The target is the bacterial pilus assembly protein HicB.

Target sequence: MDRYIYVAIFTKENDAYNITFPDLPGCYTYGATIEEAYNMAKEALELHLYGMEEDGDEIPVPIAAESIKINDKNSFTTLIEAYMPLVRSQMLNKAVKKTLTIPKWLNDLAEEHNINFSQLLQDSLKNYLGVYDYKK

Starting binder sequence: MYFRVKFVKDEDGKDKLLIKFRPAGKPSPEIFKIISKENAEEEAKEFLEENNIKDENIVRSLFYAVEELKKR

Predicted complex (target, then binder):
């Protein structure tokens, strides 16, 4: 199965969010902001499901989101999606070459600062796309 | 870097925590640890130190799992 949607419970403690998945014991993470917490929840779900696939574990049927009762004012739920073909591809970690051109003045300045062009490009792409590199 | 915890049962049906960890870099062998309830916190701390794990999400996730193990 390539696409999964599970409920995550976000619990605010102090200035951070702790994240659990009722259907997936052991799938935990946290984020210091709501945006970080959401990204960490997606990453945690993807990694946990990848591990279950690797181990041949039975992947549980998601609980109905509307049946979850939150009794804590500091907690709320949201749906988190995992797209497993992307995760599996990242775990293979195959490299491809890209040939690019940039203005000479920018290239010369970057070289003076000993910039790793490949790493900078990768970091920028990951940030723009909102993805995590599990093989890093 | 790959980190996963899994709740498992031993032959006697006792709850344990299985840790799977693959450090960053190549080649990085996968590391396994099984943690029992009795000394779960100490075993978790030892695992983090032995593997030089400082990632806050991993650390928090592991100790959260330890507390859940103790409830089982």
């Amino acid at each position: 199965m390539d696409r999964y949607i599970y409920v995550a419970i976000f619990t605010k403690e102090n200035d951070a969010y702790n994240i659990t998945f009722p259907d997936l014991p052991g799938c935990y993470t946290y984020g210091a902001t709501i945006e970080e917490a959401y990204n960490m929840a997606k990453e945690a779900l993807e990694l946990h499901l990848y591990g279950m696939e690797e181990d041949g574990d039975e992947i549980p049927v998601p609980i109905a989101a509307e049946s979850i009762k939150i009794n804590d004012k500091n907690s709320f739920t949201t749906l988190i999606e995992a797209y497993m073909p992307l995760v599996r591809s990242q775990m293979l970690n195959k490299a491809v070459k890209k040939t690019l051109t940039i203005p000479k003045w920018l290239n010369d300045l970057a070289e003076e600062h000993n910039i790793n062009f490949s790493q900078l490009l990768q970091d920028s792409l990951k940030n723009y796309l909102g993805v995590y590199d599990y093989k890093k | 870097m790959y980190f996963r915890v899994k709740f498992v049962k031993d032959e006697d049906g006792k709850d344990k925590l299985l840790i799977k960890f693959r450090p960053a870099g190549k080649p990085s062998p996968e590391i396994f640890k099984i943690i029992s309830k009795e000394n779960a916190e100490e075993e978790a701390k030892e695992f983090l130190e032995e593997n030089n794990i400082k990632d806050e999400n991993i650390v928090r996730s592991l100790f959260y799992a330890v507390e859940e193990l103790k409830k089982r």

The structures and binding effects described here may be plausible, but all are computed and none has been measured.

Incorporating R60D into the starting design is predicted to reduce affinity sharply. R60, on the binder's second helix, rests against target Y30, whereas the mutant has no reliable placement on the target. Aspartate is probably too short and polar to cover the ring as arginine does.

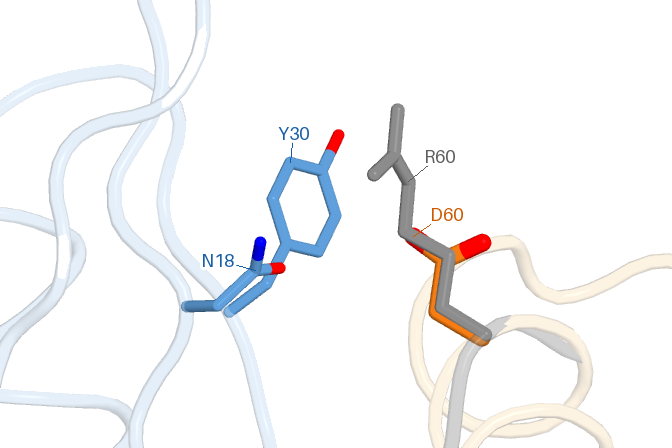
R60D laid onto the earlier design's pose near target N18 and Y30, with the old side chain gray, the new one orange and target residues blue. Each close-up shows one of several predicted models, with close polar atoms joined by dashes; the text counts only contacts that most of the models share.

For M1L+R60L, the predicted direction of binding is steeply downward. Binder M1, in a loop, only grazes the target's tail, while R60 contacts target Y30. No dependable complex emerges. Branched leucine may suit the ring poorly, but the two replacements cannot be judged separately.

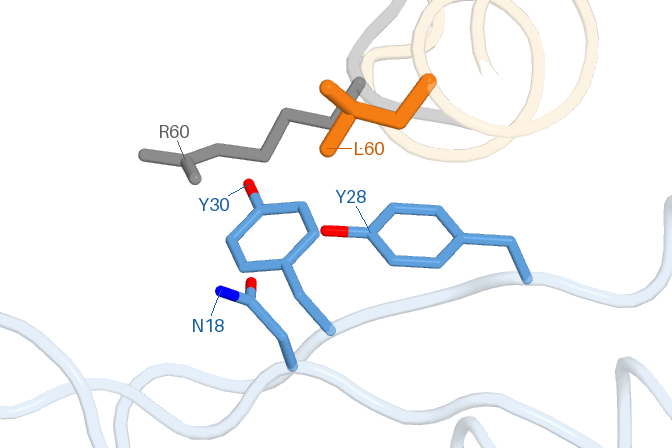
R60L beside target N18, Y28 and Y30.

Judged against the running best, R4H confers greatly diminished predicted binding. R4, on the binder's first strand, lies across target G51 and M52 and forms salt bridges with target D55 and D57. The mutant's position is uncertain. Shorter and mostly uncharged, histidine presumably gives up the salt bridges without offering much nonpolar contact in return.

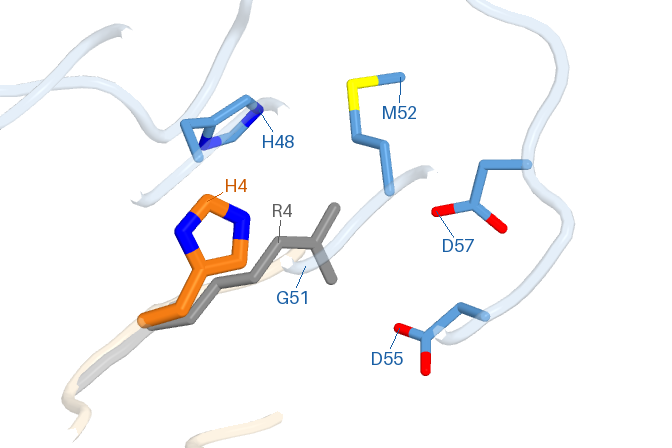
R4H laid onto the earlier pose near target H48, G51, M52, D55 and D57.

For the K6R mutant, the computed strength of binding shrinks drastically. K6, also on the first strand, pairs with target D55 and D57. Arginine keeps the positive charge, yet yields no settled complex, suggesting that the size and geometry of the charged group matter too.

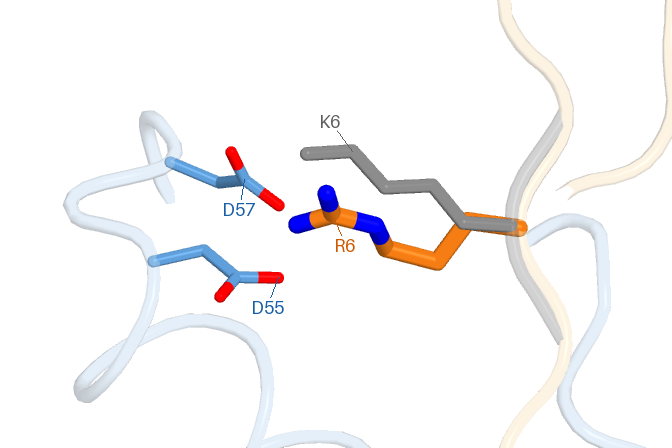
K6R laid onto the earlier pose near target D55 and D57.

In the A65F mutant, predicted recognition of the target is far poorer than in the running best. A65, on the binder's second helix, sets its methyl group against target Y28. With phenylalanine there, the binder cannot be placed reliably, perhaps because the ring needs more room than the site offers.

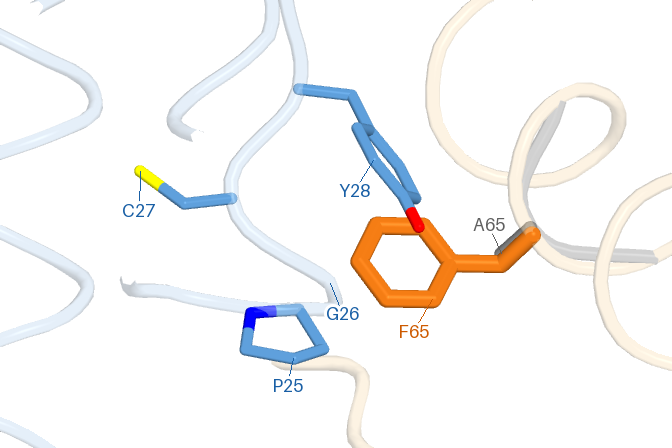
A65F laid onto the earlier pose near target P25, G26, C27 and Y28.

Incorporating A65M is expected to reduce affinity. Alanine's contact with target Y28 again gives way to an uncertain arrangement. The penalty is milder than with phenylalanine, possibly because a flexible chain can partly bend out of the way.

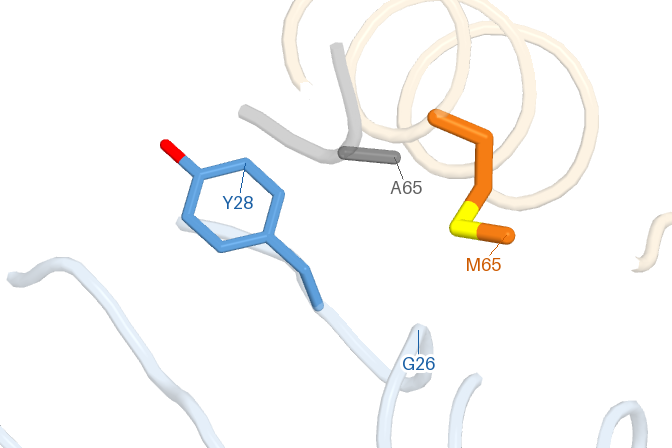
A65M beside target G26 and Y28.

For F3Y+E56D, predicted binding moves upward, and this mutant becomes the running best. Position 3, on the first strand, has no lasting target contact with either ring. On the second helix, D56 touches and hydrogen-bonds to target Y30, as E56 did. Elsewhere, binder R22 gains a salt bridge with target E54, although binder E30 also approaches that like charge. These contacts do not clearly explain the gain, and neither replacement can take sole credit.

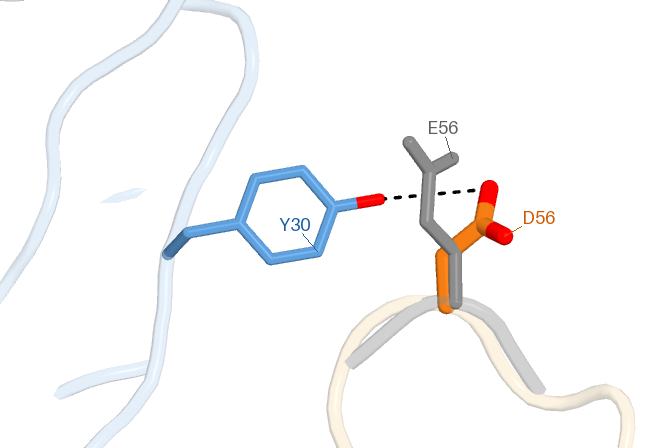
E56D beside target Y30.

Against this running best, R4F confers much weaker predicted binding. F4 lies against target H48, G51, M52 and D55, but cannot make arginine's salt bridges. Binder Y2 loses contact with target L47, binder N57 loses its hydrogen bond to the backbone of target Y30, and binder E30 now approaches the like charge of target D55 instead of E54. In this setting, the ring's contacts apparently fail to repay those losses.

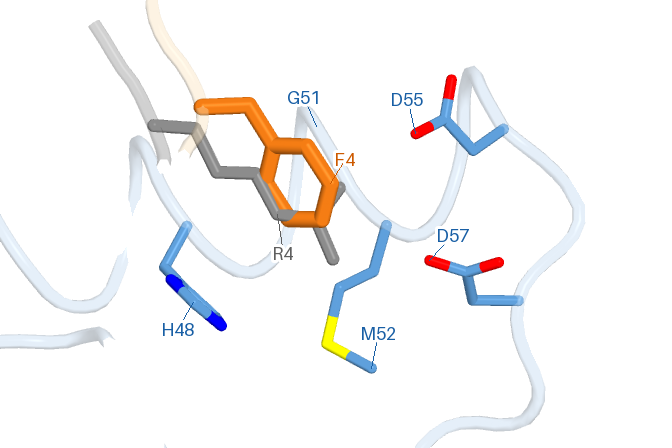
R4F among target H48, G51, M52, D55 and D57.

For the Y64F+E68K mutant, the modelled strength of binding shrinks. Both positions lie on the second helix. F64 keeps tyrosine's contacts with target T20 and Y28 and adds N18, while K68 leans on target Y28, which E68 only brushed. However, the binder shifts: its K6 loses the salt bridge with target D57, its F7 leaves target P25, and its Y2 trades target L47 for E54 and D55. Local gains may thus come at the first strand's expense, though either replacement could be responsible.

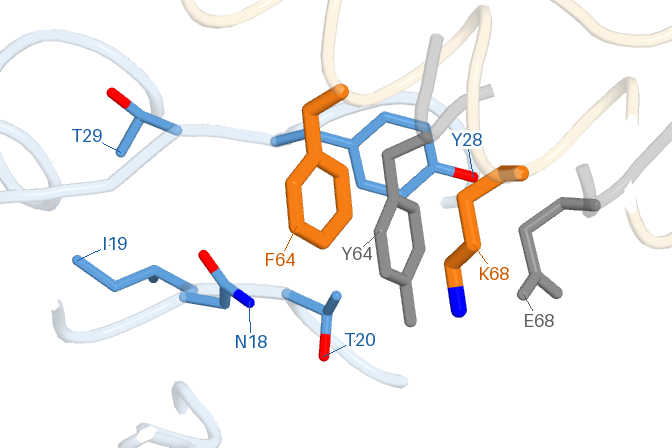
Y64F+E68K near target N18, I19, T20, Y28 and T29.

In the K6N mutant, computed recognition of the target is much poorer than in the running best. There, K6 forms a salt bridge with target D57, which short, neutral asparagine cannot reproduce, and the mutant finds no definite position. Taken with K6R, this suggests that the site needs both lysine's charge and its slender shape.

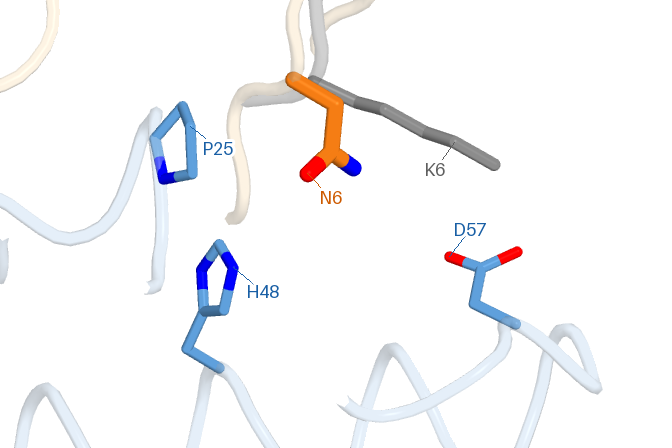
K6N laid onto the earlier pose near target P25, H48 and D57.

Incorporating A65G is predicted to cut affinity severely, leaving the complex poorly defined. Glycine removes the methyl group that touches target Y28 and also tends to destabilize helices. Since larger residues fare badly too, alanine appears to fill a small space closely.

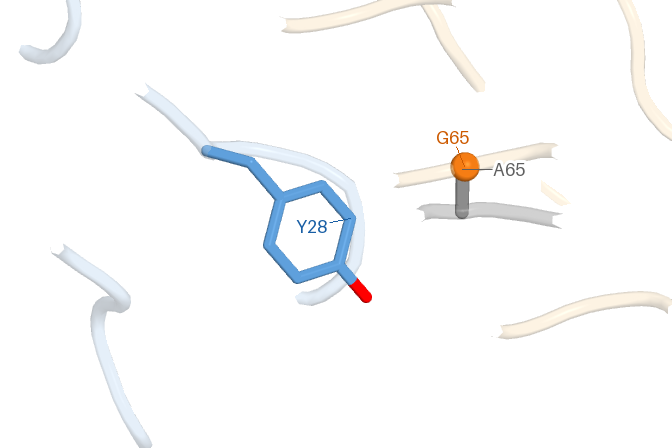
A65G beside target Y28.

For R60A, the expected trend in binding is strongly downward. Arginine's contact with target Y30 gives way to a complex that cannot be modelled reliably. Alanine favors helices, so the likelier cause is that one methyl group covers too little of the target.

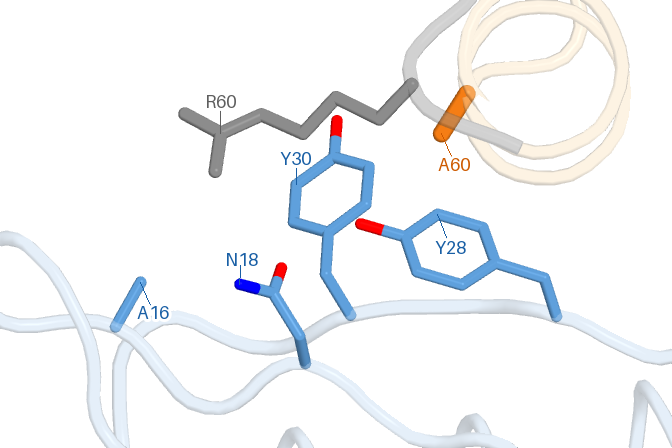
R60A near target A16, N18, Y28 and Y30.

Judged against the running best, R60F confers improved predicted binding and is carried forward. Where arginine touched only target Y30, F60 reaches N18 and T29 as well. Positive charge is evidently dispensable here. Arginine and phenylalanine both end in a broad, flat group, which aspartate, leucine and alanine lack, and the aromatic ring seems to cover this patch of strand more fully.

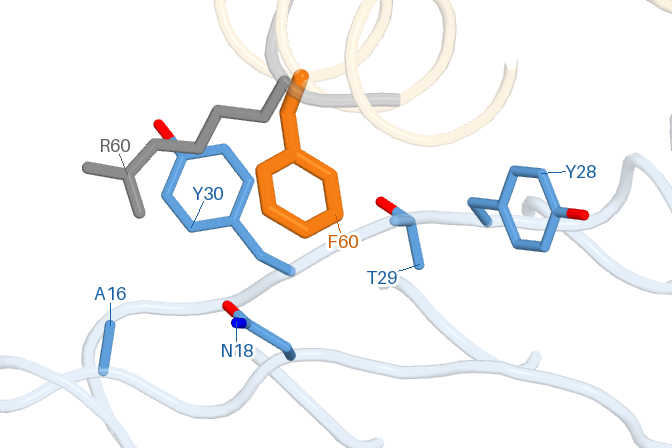
R60F among target A16, N18, Y28, T29 and Y30.

For the A65L mutant, the predicted strength of binding falls steeply. Alanine sits against target Y28, but leucine leaves the binder without a credible placement. Although nonpolar and comfortable in a helix, it probably crowds the same narrow space as phenylalanine and methionine.

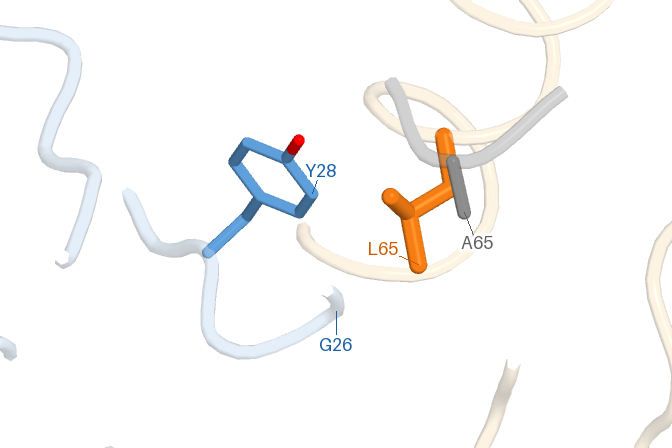
A65L beside target G26 and Y28.

In the Y2T+R4D mutant, modelled recognition of the target is far poorer than in the running best. On the first strand, binder Y2 touches target L47 and G51 and hydrogen-bonds to their backbone, while R4 pairs with target D55 and D57. The mutant has no trustworthy arrangement. Threonine lacks tyrosine's reach, and aspartate would bring negative charge to an acidic patch, so either could do the damage.

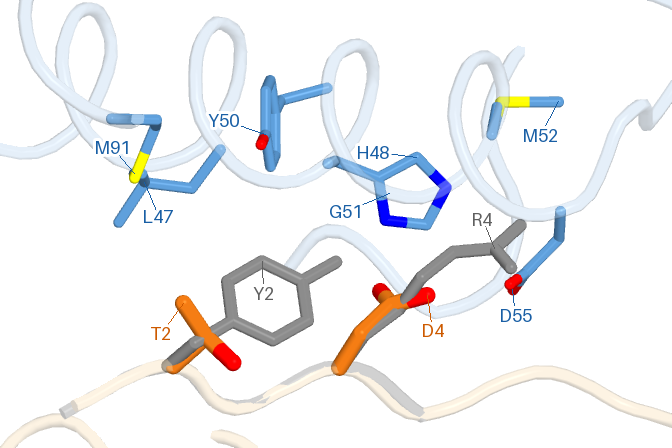
Y2T+R4D laid onto the earlier pose near target L47, H48, Y50, G51, M52, D55 and M91.

Incorporating R4F into the present running best is predicted to boost affinity, and the replacement is kept. F4 again gives up arginine's salt bridges and rests on target H48, G51 and M52, where glycine's lack of a side chain leaves room for a ring. This time binder Y2 gains contacts with target Y50 and M91, binder K6 gains a salt bridge with target D55, and binder N57 keeps its backbone hydrogen bond. Binder K20 loses a salt bridge with target E54, but binder E30 also leaves that like charge.

This mutant differs from the earlier R4F mutant only in carrying F60. A firmer hold at one part of the interface may let the ring settle favorably at another, so a replacement's value can depend on a distant residue.

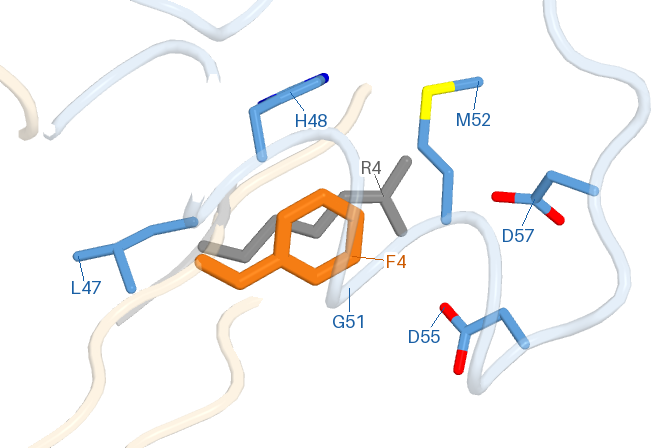
R4F among target L47, H48, G51, M52, D55 and D57.

For F4Y+F60E, predicted binding heads sharply downward. In the running best, F4 covers target H48, G51 and M52, and F60 covers target N18, T29 and Y30; the mutant has no clear placement. Glutamate removes a broad contact surface, recalling R60D, while tyrosine adds a hydroxyl that may be awkward to accommodate. Their separate effects are unknown.

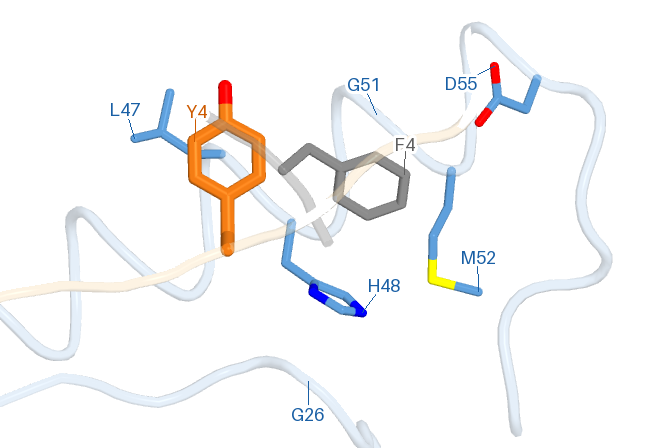
F4Y near target G26, L47, H48, G51, M52 and D55.

Judged against the running best, N57Y+R72L confers essentially no change in predicted binding and is not carried forward. On the second helix, N57 hydrogen-bonds to target T29 and the backbone of Y30. Y57 exchanges these bonds for one to target E36 while still touching Y30 and M40. At the binder's end, R72 skims target P25, and L72 makes no lasting contact. With small gains and losses elsewhere, the exchanges seem to balance.

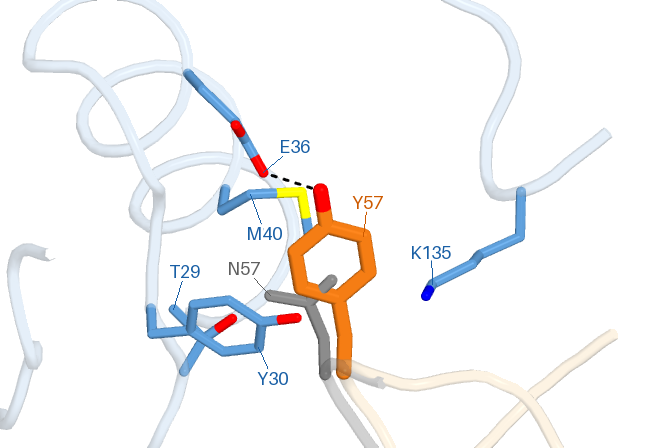
N57Y near target T29, Y30, E36, M40 and K135.

For the D55Y mutant, the computed strength of binding shrinks greatly. This is the binder's own D55, in the loop before its second helix, and neither side chain holds a steady target contact. Yet binder Y2 and N57 lose their hydrogen bonds to the backbone of target G51 and Y30, respectively. The effect looks indirect: aspartate often stabilizes the start of a helix, and may help position the residues that follow.

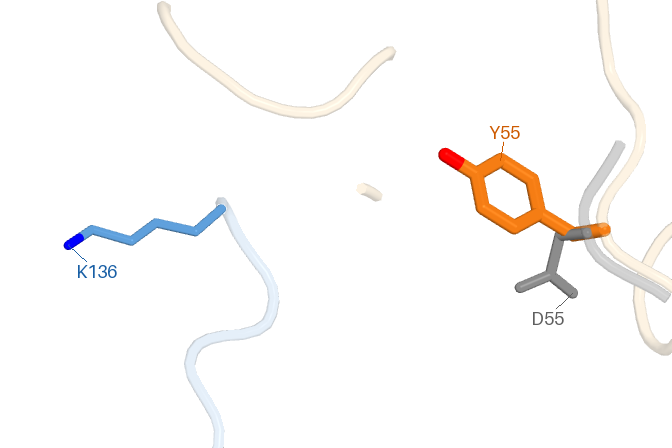
Binder D55Y near target K136.

The best design overall carries F3Y+R4F+E56D+R60F. It is predicted to bind far better than the starting design, and its interface is modelled with confidence.

Final binder sequence: MYYFVKFVKDEDGKDKLLIKFRPAGKPSPEIFKIISKENAEEEAKEFLEENNIKDDNIVFSLFYAVEELKKR

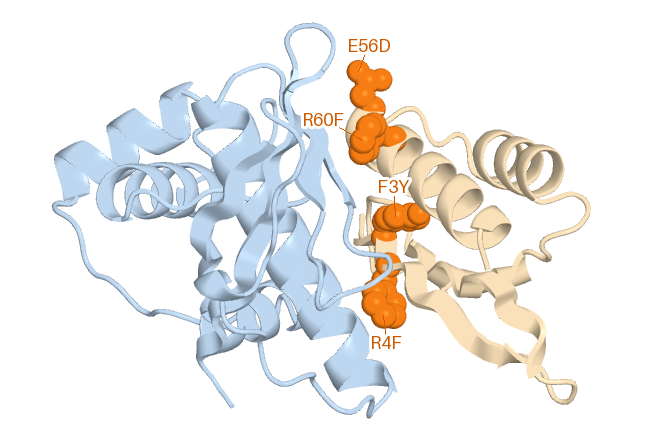
The final complex, with the target pale blue, the binder pale orange and side chains that differ from the start shown as orange spheres.

The predictions favor a binder that holds two regions of HicB. Against the target's strands, the second helix does best with a broad, flat side chain at position 60, with phenylalanine covering target N18, T29 and Y30. Binder Y64 lies on target T20 and Y28, and position 65 favors alanine against Y28. Binder S61 and N57 hydrogen-bond to the backbone of target Y28 and Y30, although tyrosine at 57 appears tolerable alongside R72L. Binder D56 also touches Y30, but its benefit is seen only together with Y3.

On the first strand, the favored arrangement has binder Y2 against target L47, Y50 and M91, and F4 over target H48, G51 and M52. Phenylalanine surpasses arginine at position 4 only with F60 present. Binder V5 and F7 meet target G26 and P25, while lysines answer the acidic patch, K6 pairing with target D55 and D57, and K20 with D55.

The predictions discourage small or acidic residues at binder position 60, glycine or bulky residues at 65, histidine at 4, and arginine or asparagine at 6. They also favor keeping the binder's D55, even though it makes no steady contact with the target.